The target is a UspA domain-containing protein from an unclassified Massilia.

Target sequence: MPNAILLPTDGNPRAAPAIERCMRLARAHAATVIGLYLLPCEDLSTPEDHSYLPERERPASIIRARDELCAVKAAAAQAGVPCVVLTRCGASPYDAAISAALERQCDLIFLDAMERAPDGGELAALEQSGLELAGATVSRQES

Starting nanobody, numbered sequentially along the chain: QVQLQESGGGLVQPGGSLRLSCAASGTAISILIMGWYRQAPGKERELVASIFSRGRKYYAESVEGRFTISRDNVKNTLYLQMNSLKPEDTAMYYCRDLIYGSWGQGTQVTVSS

Here is the predicted structure of the unmutated complex.
């Protein structure tokens, strides 16, 4: 069985159906979901923490990340799926997702919650990662 | 629309073998995550095996070592080779697209002496 599925998110307003599909896939395989939100690196002094600031002084990106990842955790709880959430920074959400997936020993990246599709370089990096892929990038139509 | 059609079920004695087929149309299975589910009388459907788009395979503990999932991307067909069949394998077997949720209609497998 797969150990874990990485679920990157980027604030896609239509992510909820994709998150639900990811949770069903995870439940079917008894896998953990690792939810990931990418932040601008300038918003973090360390990738994990702006919690030391009062909320109104935190960057809006941190607040959005918290809200999005709370929604992921809620969907996981509703589906009975173990879930861990985290943030990373970087120039490419796909490179950050690959790095996080390897660090967390994920077998699969579920891409359908992302609004932005990978570009050619990002797609090449996903292909070279050796991870399984699910979602729109895997479902590319040949016609 | 994606359509799935199972075949290959039947009556078999314990220890026997069957190969299930699932013909897919409308979408290439090479880009999907495909699986076999089964439903025994009075029970919920359960995932038996899956094959991911890059070919990685997963099995339920109850069937590991006895069942093999495979696919033929040219024929657009998913397979389940079932060996060393036991009475507890008796169920309706379904193929499914695990990303978008399409189901086949099912094929009955009965293992009885």
């Amino acid at each position: 069985m797969p150990n874990a599925i990485l679920l990157p998110t980027d604030g896609n307003p239509r992510a909820a159906p994709a998150i639900e599909r990811c949770m069903r896939l995870a439940r079917a395989h008894a896998a953990t979901v690792i939810g990931l939100y990418l932040l601008p690196c300038e918003d973090l002094s360390t990738p994990e923490d702006h919690s030391y600031l009062p909320e109104r002084e935190r960057p809006a990106s941190i607040i959005r990340a918290r809200d999005e990842l709370c929604a992921v955790k809620a969907a996981a709880a509703q589906a009975g799926v173990p879930c861990v959430v985290l943030t990373r920074c970087g120039a490419s959400p796909y490179d950050a997702a690959i790095s996080a997936a390897l660090e967390r020993q994920c077998d699969l990246i579920f891409l359908d919650a992302m609004e932005r599709a990978p570009d050619g370089g990002e797609l090449a990096a996903l292909e070279q990662s050796g991870l399984e892929l699910a979602g729109a990038t895997v479902s590319r139509q040949e016609s | 629309q994606v359509q799935l059609q199972e075949s290959g079920g039947g009556l078999v004695q314990p220890g026997g073998s069957l190969r299930l087929s699932c013909a897919a149309s409308g979408t290439a299975i090479s880009i999907l995550i495909m699986g076999w589910y089964r439903q025994a009388p009075g029970k919920e459907r359960e995932l038996v095996a899956s094959i991911f788009s890059r070919g990685r395979k997963y099995y339920a503990e109850s069937v590991e070592g006895r069942f093999t999932i495979s696919r033929d991307n040219v024929k657009n067909t998913l397979y389940l080779q079932m060996n060393s069949l036991k009475p507890e394998d008796t169920a309706m077997y379904y193929c499914r697209d695990l990303i978008y949720g399409s189901w086949g209609q099912g094929t009955q497998v009965t293992v009885s002496s």

All structures and outcomes here are computed predictions about the interface, not measurements.

## Trial 1

Q: The binder's I33 in CDR1 rests on target L25. In CDR2, F52 touches target H29, L108 and E132, and Y58 touches M1, P2 and H29. What does I33Y+F52N+Y58M do?

A: By the model, this variant is far less likely to bind. It has no reliable pose, so the cause is unclear, though removing aromatic packing from CDR2 may contribute.

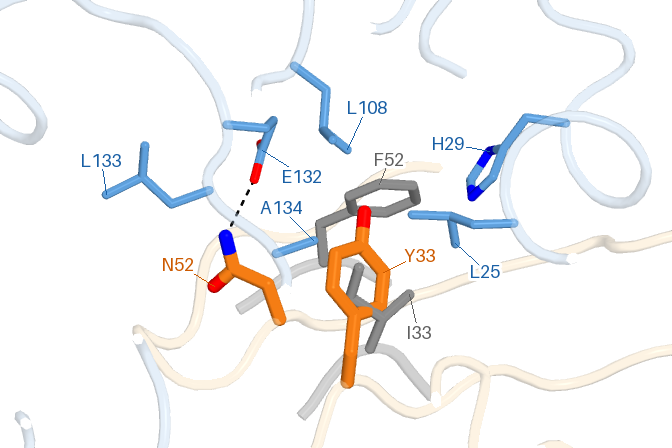
I33Y and F52N near target L25, H29 and L108, with old side chains gray, new ones orange and target residues blue. In every panel, a dashed line is a polar contact in that particular model; the text counts only contacts that most of the models share.

## Trial 2

Q: In CDR2, S50 hydrogen-bonds to target H29, and R54 forms a salt bridge with target E127. I99 in CDR3 grazes target R21, D112, A134 and G135. How does S50Y+R54W+I99V fare?

A: Binding is predicted to be far less likely, and no dependable pose emerges. Tyrosine may crowd H29, and tryptophan cannot supply the salt bridge.

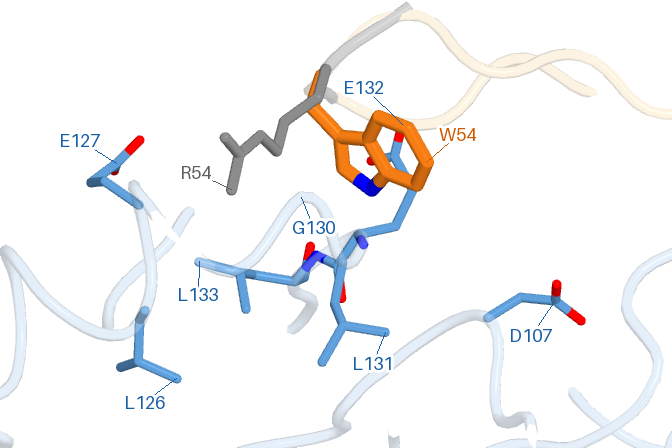
R54W laid onto the parent's pose, near target E127 and E132.

## Trial 3

Q: Besides pairing with target E127, R54 packs against target E132, while Y58 covers the target's N-terminus. What follows from R54Y+Y58F?

A: The model rates it far less likely to bind and cannot place it with confidence. Losing a positive charge beside the target's glutamates is a plausible cause, but the substitutions are not tested separately.

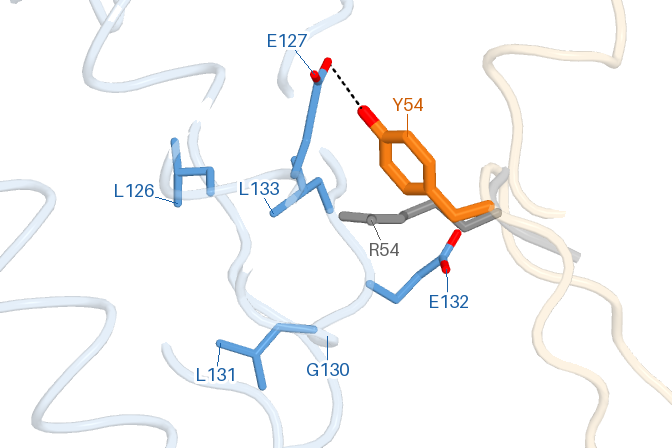
R54Y near target E127, E132 and L133.

## Trial 4

Q: I33 and CDR3's L98 both lie against target L25. Y100, also in CDR3, leans on target R21 and hydrogen-bonds to D112. What happens with I33T+L98I+Y100D?

A: The design is more likely to bind, by the model, and becomes the parent sequence. D100 forms salt bridges with R21 and R24 on a target helix, I98 packs against H29, and T33 only brushes L25 and A134. The pose shifts, bringing F52 onto target L25 and costing S53 and R54 hydrogen bonds involving backbone atoms. Matching an acid to the arginines probably helps, although the gain belongs to the whole set.

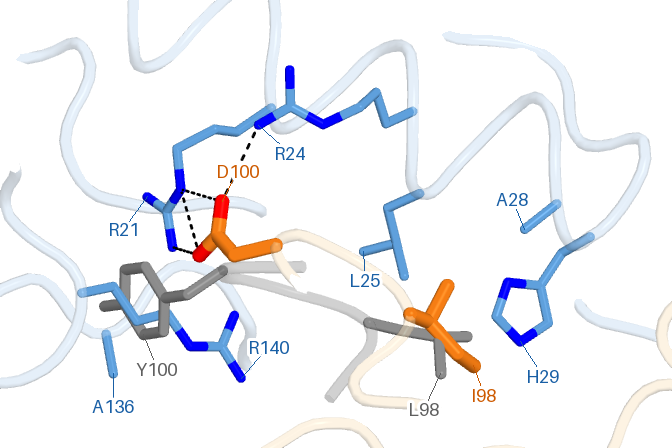
Y100D and L98I near target R21, R24, L25 and H29.

## Trial 5

Q: I31 in CDR1 touches target S139, and Y58 touches M1 and P2. F52 now sits among target L25, H29, L108, E132 and A134. What about I31V+F52R+Y58E?

A: Predicted binding becomes far less likely, with no trustworthy pose. Charges may be poorly suited to the largely nonpolar surfaces that these rings cover.

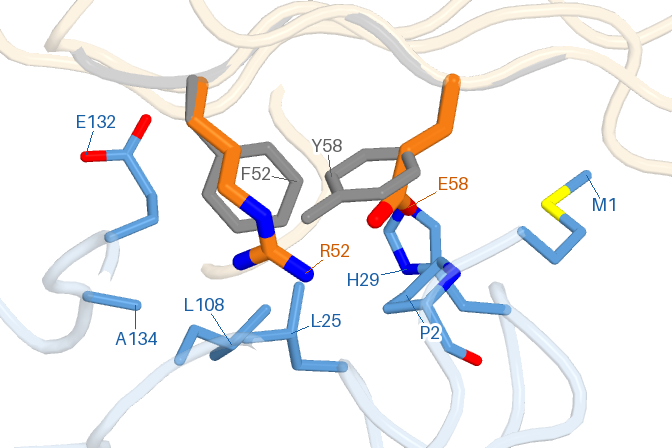
F52R and Y58E laid onto the parent's pose, near target M1, P2, L25 and L108.

## Trial 6

Q: T33 brushes target L25, F52 occupies the patch around L108, and D100 pairs with target R21 and R24. How does T33I+F52Y+D100Y compare?

A: It is far less likely to bind in the model. I33 regains packing on L25, and Y52 keeps most of the old ring's contacts. Y100 hydrogen-bonds to R21 and packs on it, but cannot replace the salt bridges. That loss may matter, as may the loss of S50 and I98 packing on target H29.

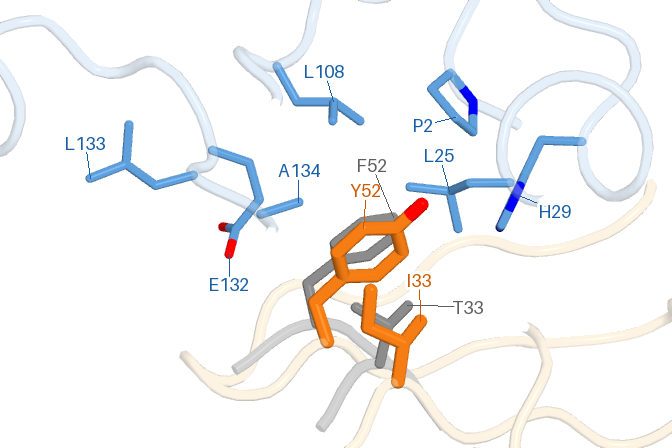
F52Y and T33I near target L25, H29 and L108.

## Trial 7

Q: I31 meets target S139, S50 hydrogen-bonds to H29, and F52 spans L25 to A134. What is the effect of I31L+S50A+F52G?

A: The model finds no convincing pose and judges binding far less likely. This combination removes the serine hydroxyl and the aromatic ring with no obvious replacement, which may leave H29 poorly held.

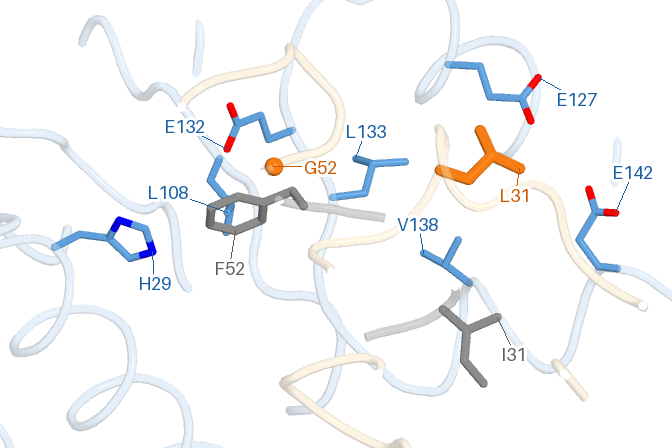
F52G and I31L near target H29, L108 and V138.

## Trial 8

Q: In the parent sequence, R54 packs against target E127 and L133, and Y58 against M1 and P2. Where does R54E+Y58T lead?

A: It leads to a design far less likely to bind, which the model cannot dock reliably. Target E127 and E132 may repel a glutamate, and threonine offers less surface than tyrosine.

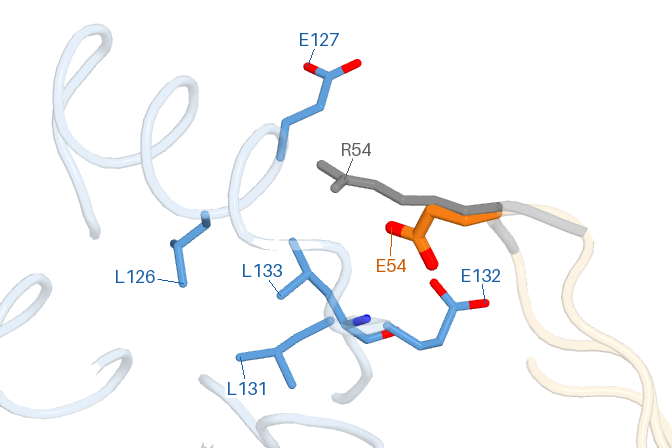
R54E laid onto the parent's pose, near target E127, E132 and L133.

## Trial 9

Q: L32 in CDR1 makes no lasting contact, while D100 pairs with target R21 and R24. What does L32I+D100Y change?

A: This variant is less likely to bind, by the model. I32 skims target V138 and S139, and Y100 again trades the salt bridges for a hydrogen bond and packing on R21. I98 also loses contact with target H29. The parallel with trial 6 suggests that the arginines prefer an acidic partner.

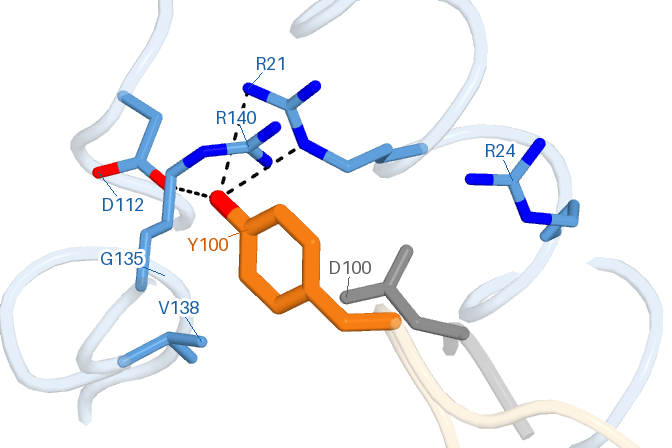
D100Y near target R21, R24 and D112.

## Trial 10

Q: I31 touches target S139, L32 has no regular partner, and F52 lies over the L25 and L108 patch. How does I31S+L32I+F52Y turn out?

A: The prediction makes it far less likely to bind. Neither S31 nor I32 keeps a contact. Y52 gains a hydrogen bond to target H29 but no longer packs on A134. These modest changes do not readily explain so large a drop.

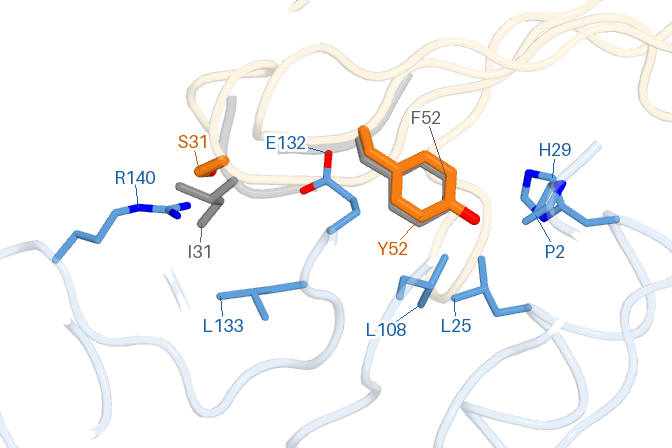
F52Y and I31S near target L25, H29, L108 and R140.

## Trial 11

Q: T33 sits lightly against target L25 and A134, and I98 packs on H29. What comes of T33R+I98P?

A: Binding is far less likely according to the model, which settles on no firm pose. Arginine may be too large and polar beside L25, and proline could distort the base of CDR3.

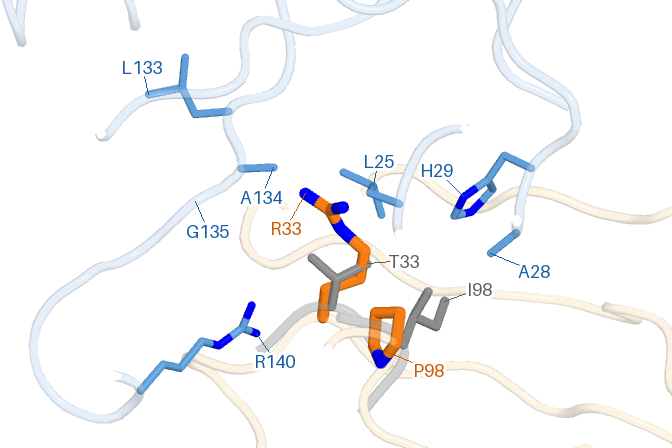
T33R and I98P laid onto the parent's pose, near target L25, H29 and A134.

## Trial 12

Q: S50 hydrogen-bonds to target H29, and D100 pairs with R21 and R24. R56 in CDR2 hydrogen-bonds to the backbone of target D107 and G130 and lies along E132. What does S50T+R56Q+D100Q bring?

A: The result is far less likely to bind in the model, and its pose is uncertain. The glutamines remove charges that complement the target, which may be the problem, though threonine's extra methyl could also interfere.

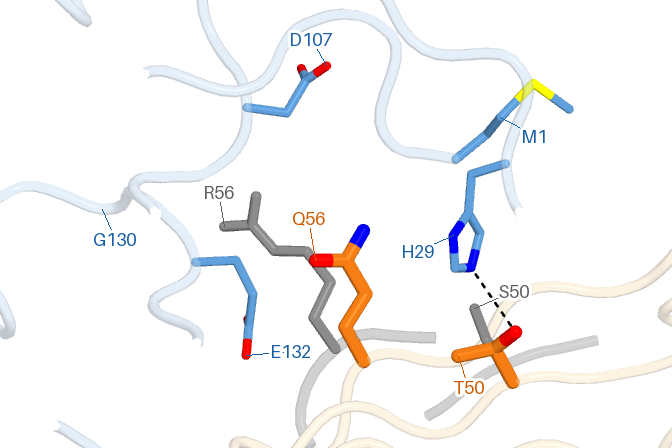
R56Q and S50T near target H29, D107 and E132.

## Trial 13

Q: T27 in CDR1 has no stable contact. In CDR2, S53 grazes target E132 and L133, and R54 rests on E127 and L133. How does T27S+S53D+R54Q do?

A: Lacking a credible pose, it is predicted to be far less likely to bind. Adding an acid and removing a base probably makes CDR2 a poorer match for this acidic surface.

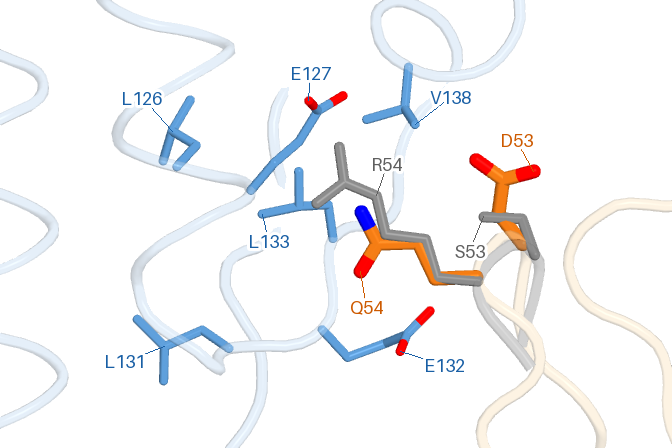
R54Q and S53D near target E127, E132 and L133.

## Trial 14

Q: F52 touches target L25, H29, L108, E132 and A134, and Y58 touches M1 and P2. What results from F52Y+Y58K?

A: The model considers it less likely to bind. K58 keeps the old contacts and adds a salt bridge to target D107, but Y52 packs only on L108 and E132. S50 and I98 also stop packing on H29. The new charge pair apparently cannot offset the looser fit against the helix.

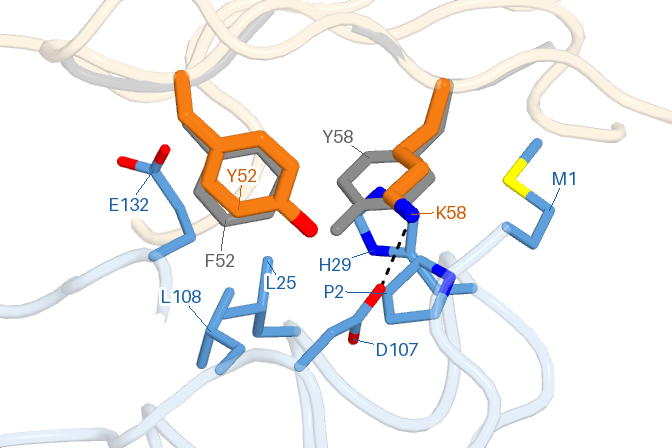
F52Y and Y58K near target M1, P2, D107 and L108.

## Trial 15

Q: S50 hydrogen-bonds to target H29, and D100 forms salt bridges with R21 and R24. What happens when S50Q+D100E lengthens both side chains?

A: The design becomes far less likely to bind, by the model, and cannot be positioned reliably. Since the negative charge survives, reach or crowding at either position may be responsible.

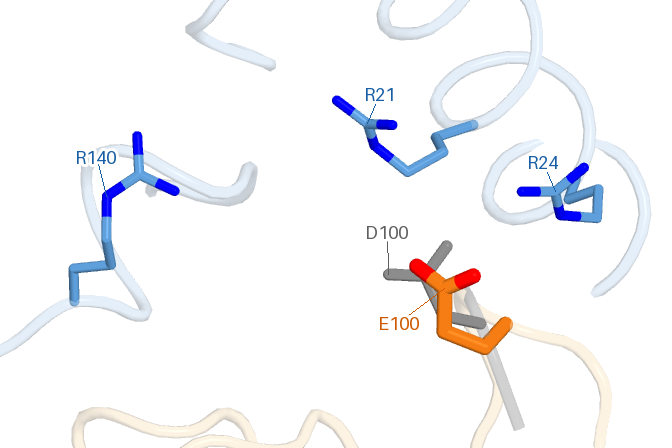
D100E near target R21 and R24.

## Trial 16

Q: S53 makes only glancing contact with target E132 and L133, while Y58 lies on M1 and P2. What is the outcome of S53P+Y58F?

A: Binding is predicted to be more likely, and this becomes the parent sequence. F58 keeps M1 and P2 and adds target L108. P53 has no lasting contact, and R56 loses its hydrogen bond to the target D107 backbone. Phenylalanine may suit this nonpolar patch, or proline may stiffen the loop. Y58F also appeared in trial 3, which points toward R54Y as the trouble there, although the parent differed.

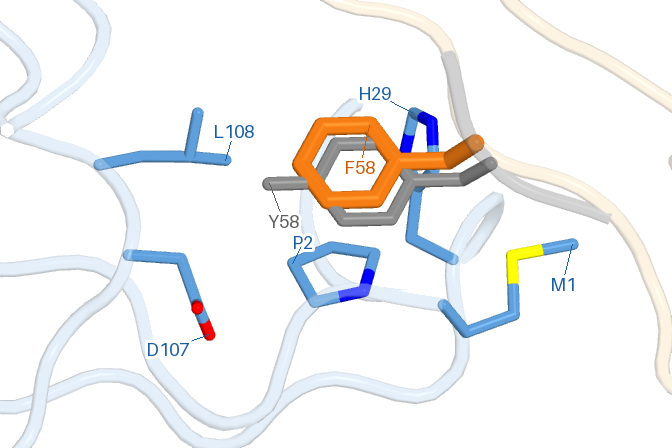
Y58F near target M1, P2 and L108.

## Trial 17

Q: Neither I31 nor P53 holds a steady contact in this parent, while F52 covers target L25, H29, L108, E132 and A134. What does I31T+F52G+P53M do?

A: By the model it is more likely to bind, so it replaces the parent sequence. T31 packs on target S139 and makes a backbone hydrogen bond to it. G52 hardly touches the target, but M53 packs on A134, V138 and S139. The backbones of M53, R54 and G55 gain hydrogen bonds to target E132, and T33 settles onto L25.

Glycine may let CDR2 approach the target strand while methionine supplies packing nearby. Trial 7 had G52 without that methionine and without S50, so its effect seems to depend on its neighbors.

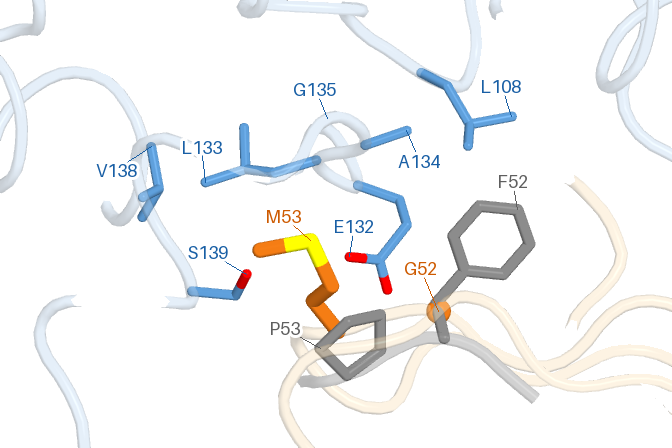
F52G and P53M near target E132, A134, V138 and S139.

## What the target wants

The best design comes from trial 17 and carries I31T+I33T+F52G+S53M+Y58F+L98I+Y100D. It has a confidently predicted interface and is far more likely to bind than the start, by the model.

Final sequence: QVQLQESGGGLVQPGGSLRLSCAASGTAISTLTMGWYRQAPGKERELVASIGMRGRKFYAESVEGRFTISRDNVKNTLYLQMNSLKPEDTAMYYCRDIIDGSWGQGTQVTVSS

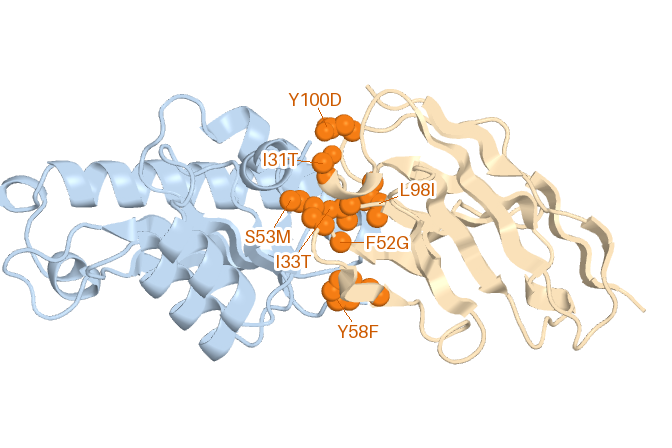
The final complex, with the target pale blue, the binder pale orange and side chains that differ from the start as orange spheres.

The predictions favor complementary charges: aspartate at binder position 100 for target R21 and R24, and arginines at 54 and 56 for target E127 and D107. Against the helix bearing target L25, A28 and H29, they favor nonpolar L47, I98 and I99, a compact T33, and a small hydrogen-bonding S50.

At binder position 58, phenylalanine suits target M1, P2 and L108. Position 52 works as phenylalanine, or as glycine alongside T31 and M53, where methionine packs on target A134, V138 and S139 and the CDR2 backbone bonds to E132.

The predictions argue against replacing S50, R54, R56 or D100, and against tyrosine at 52 or bulky residues at 33. Every trial combined substitutions, so these preferences are inferred from patterns and may change with the surrounding sequence.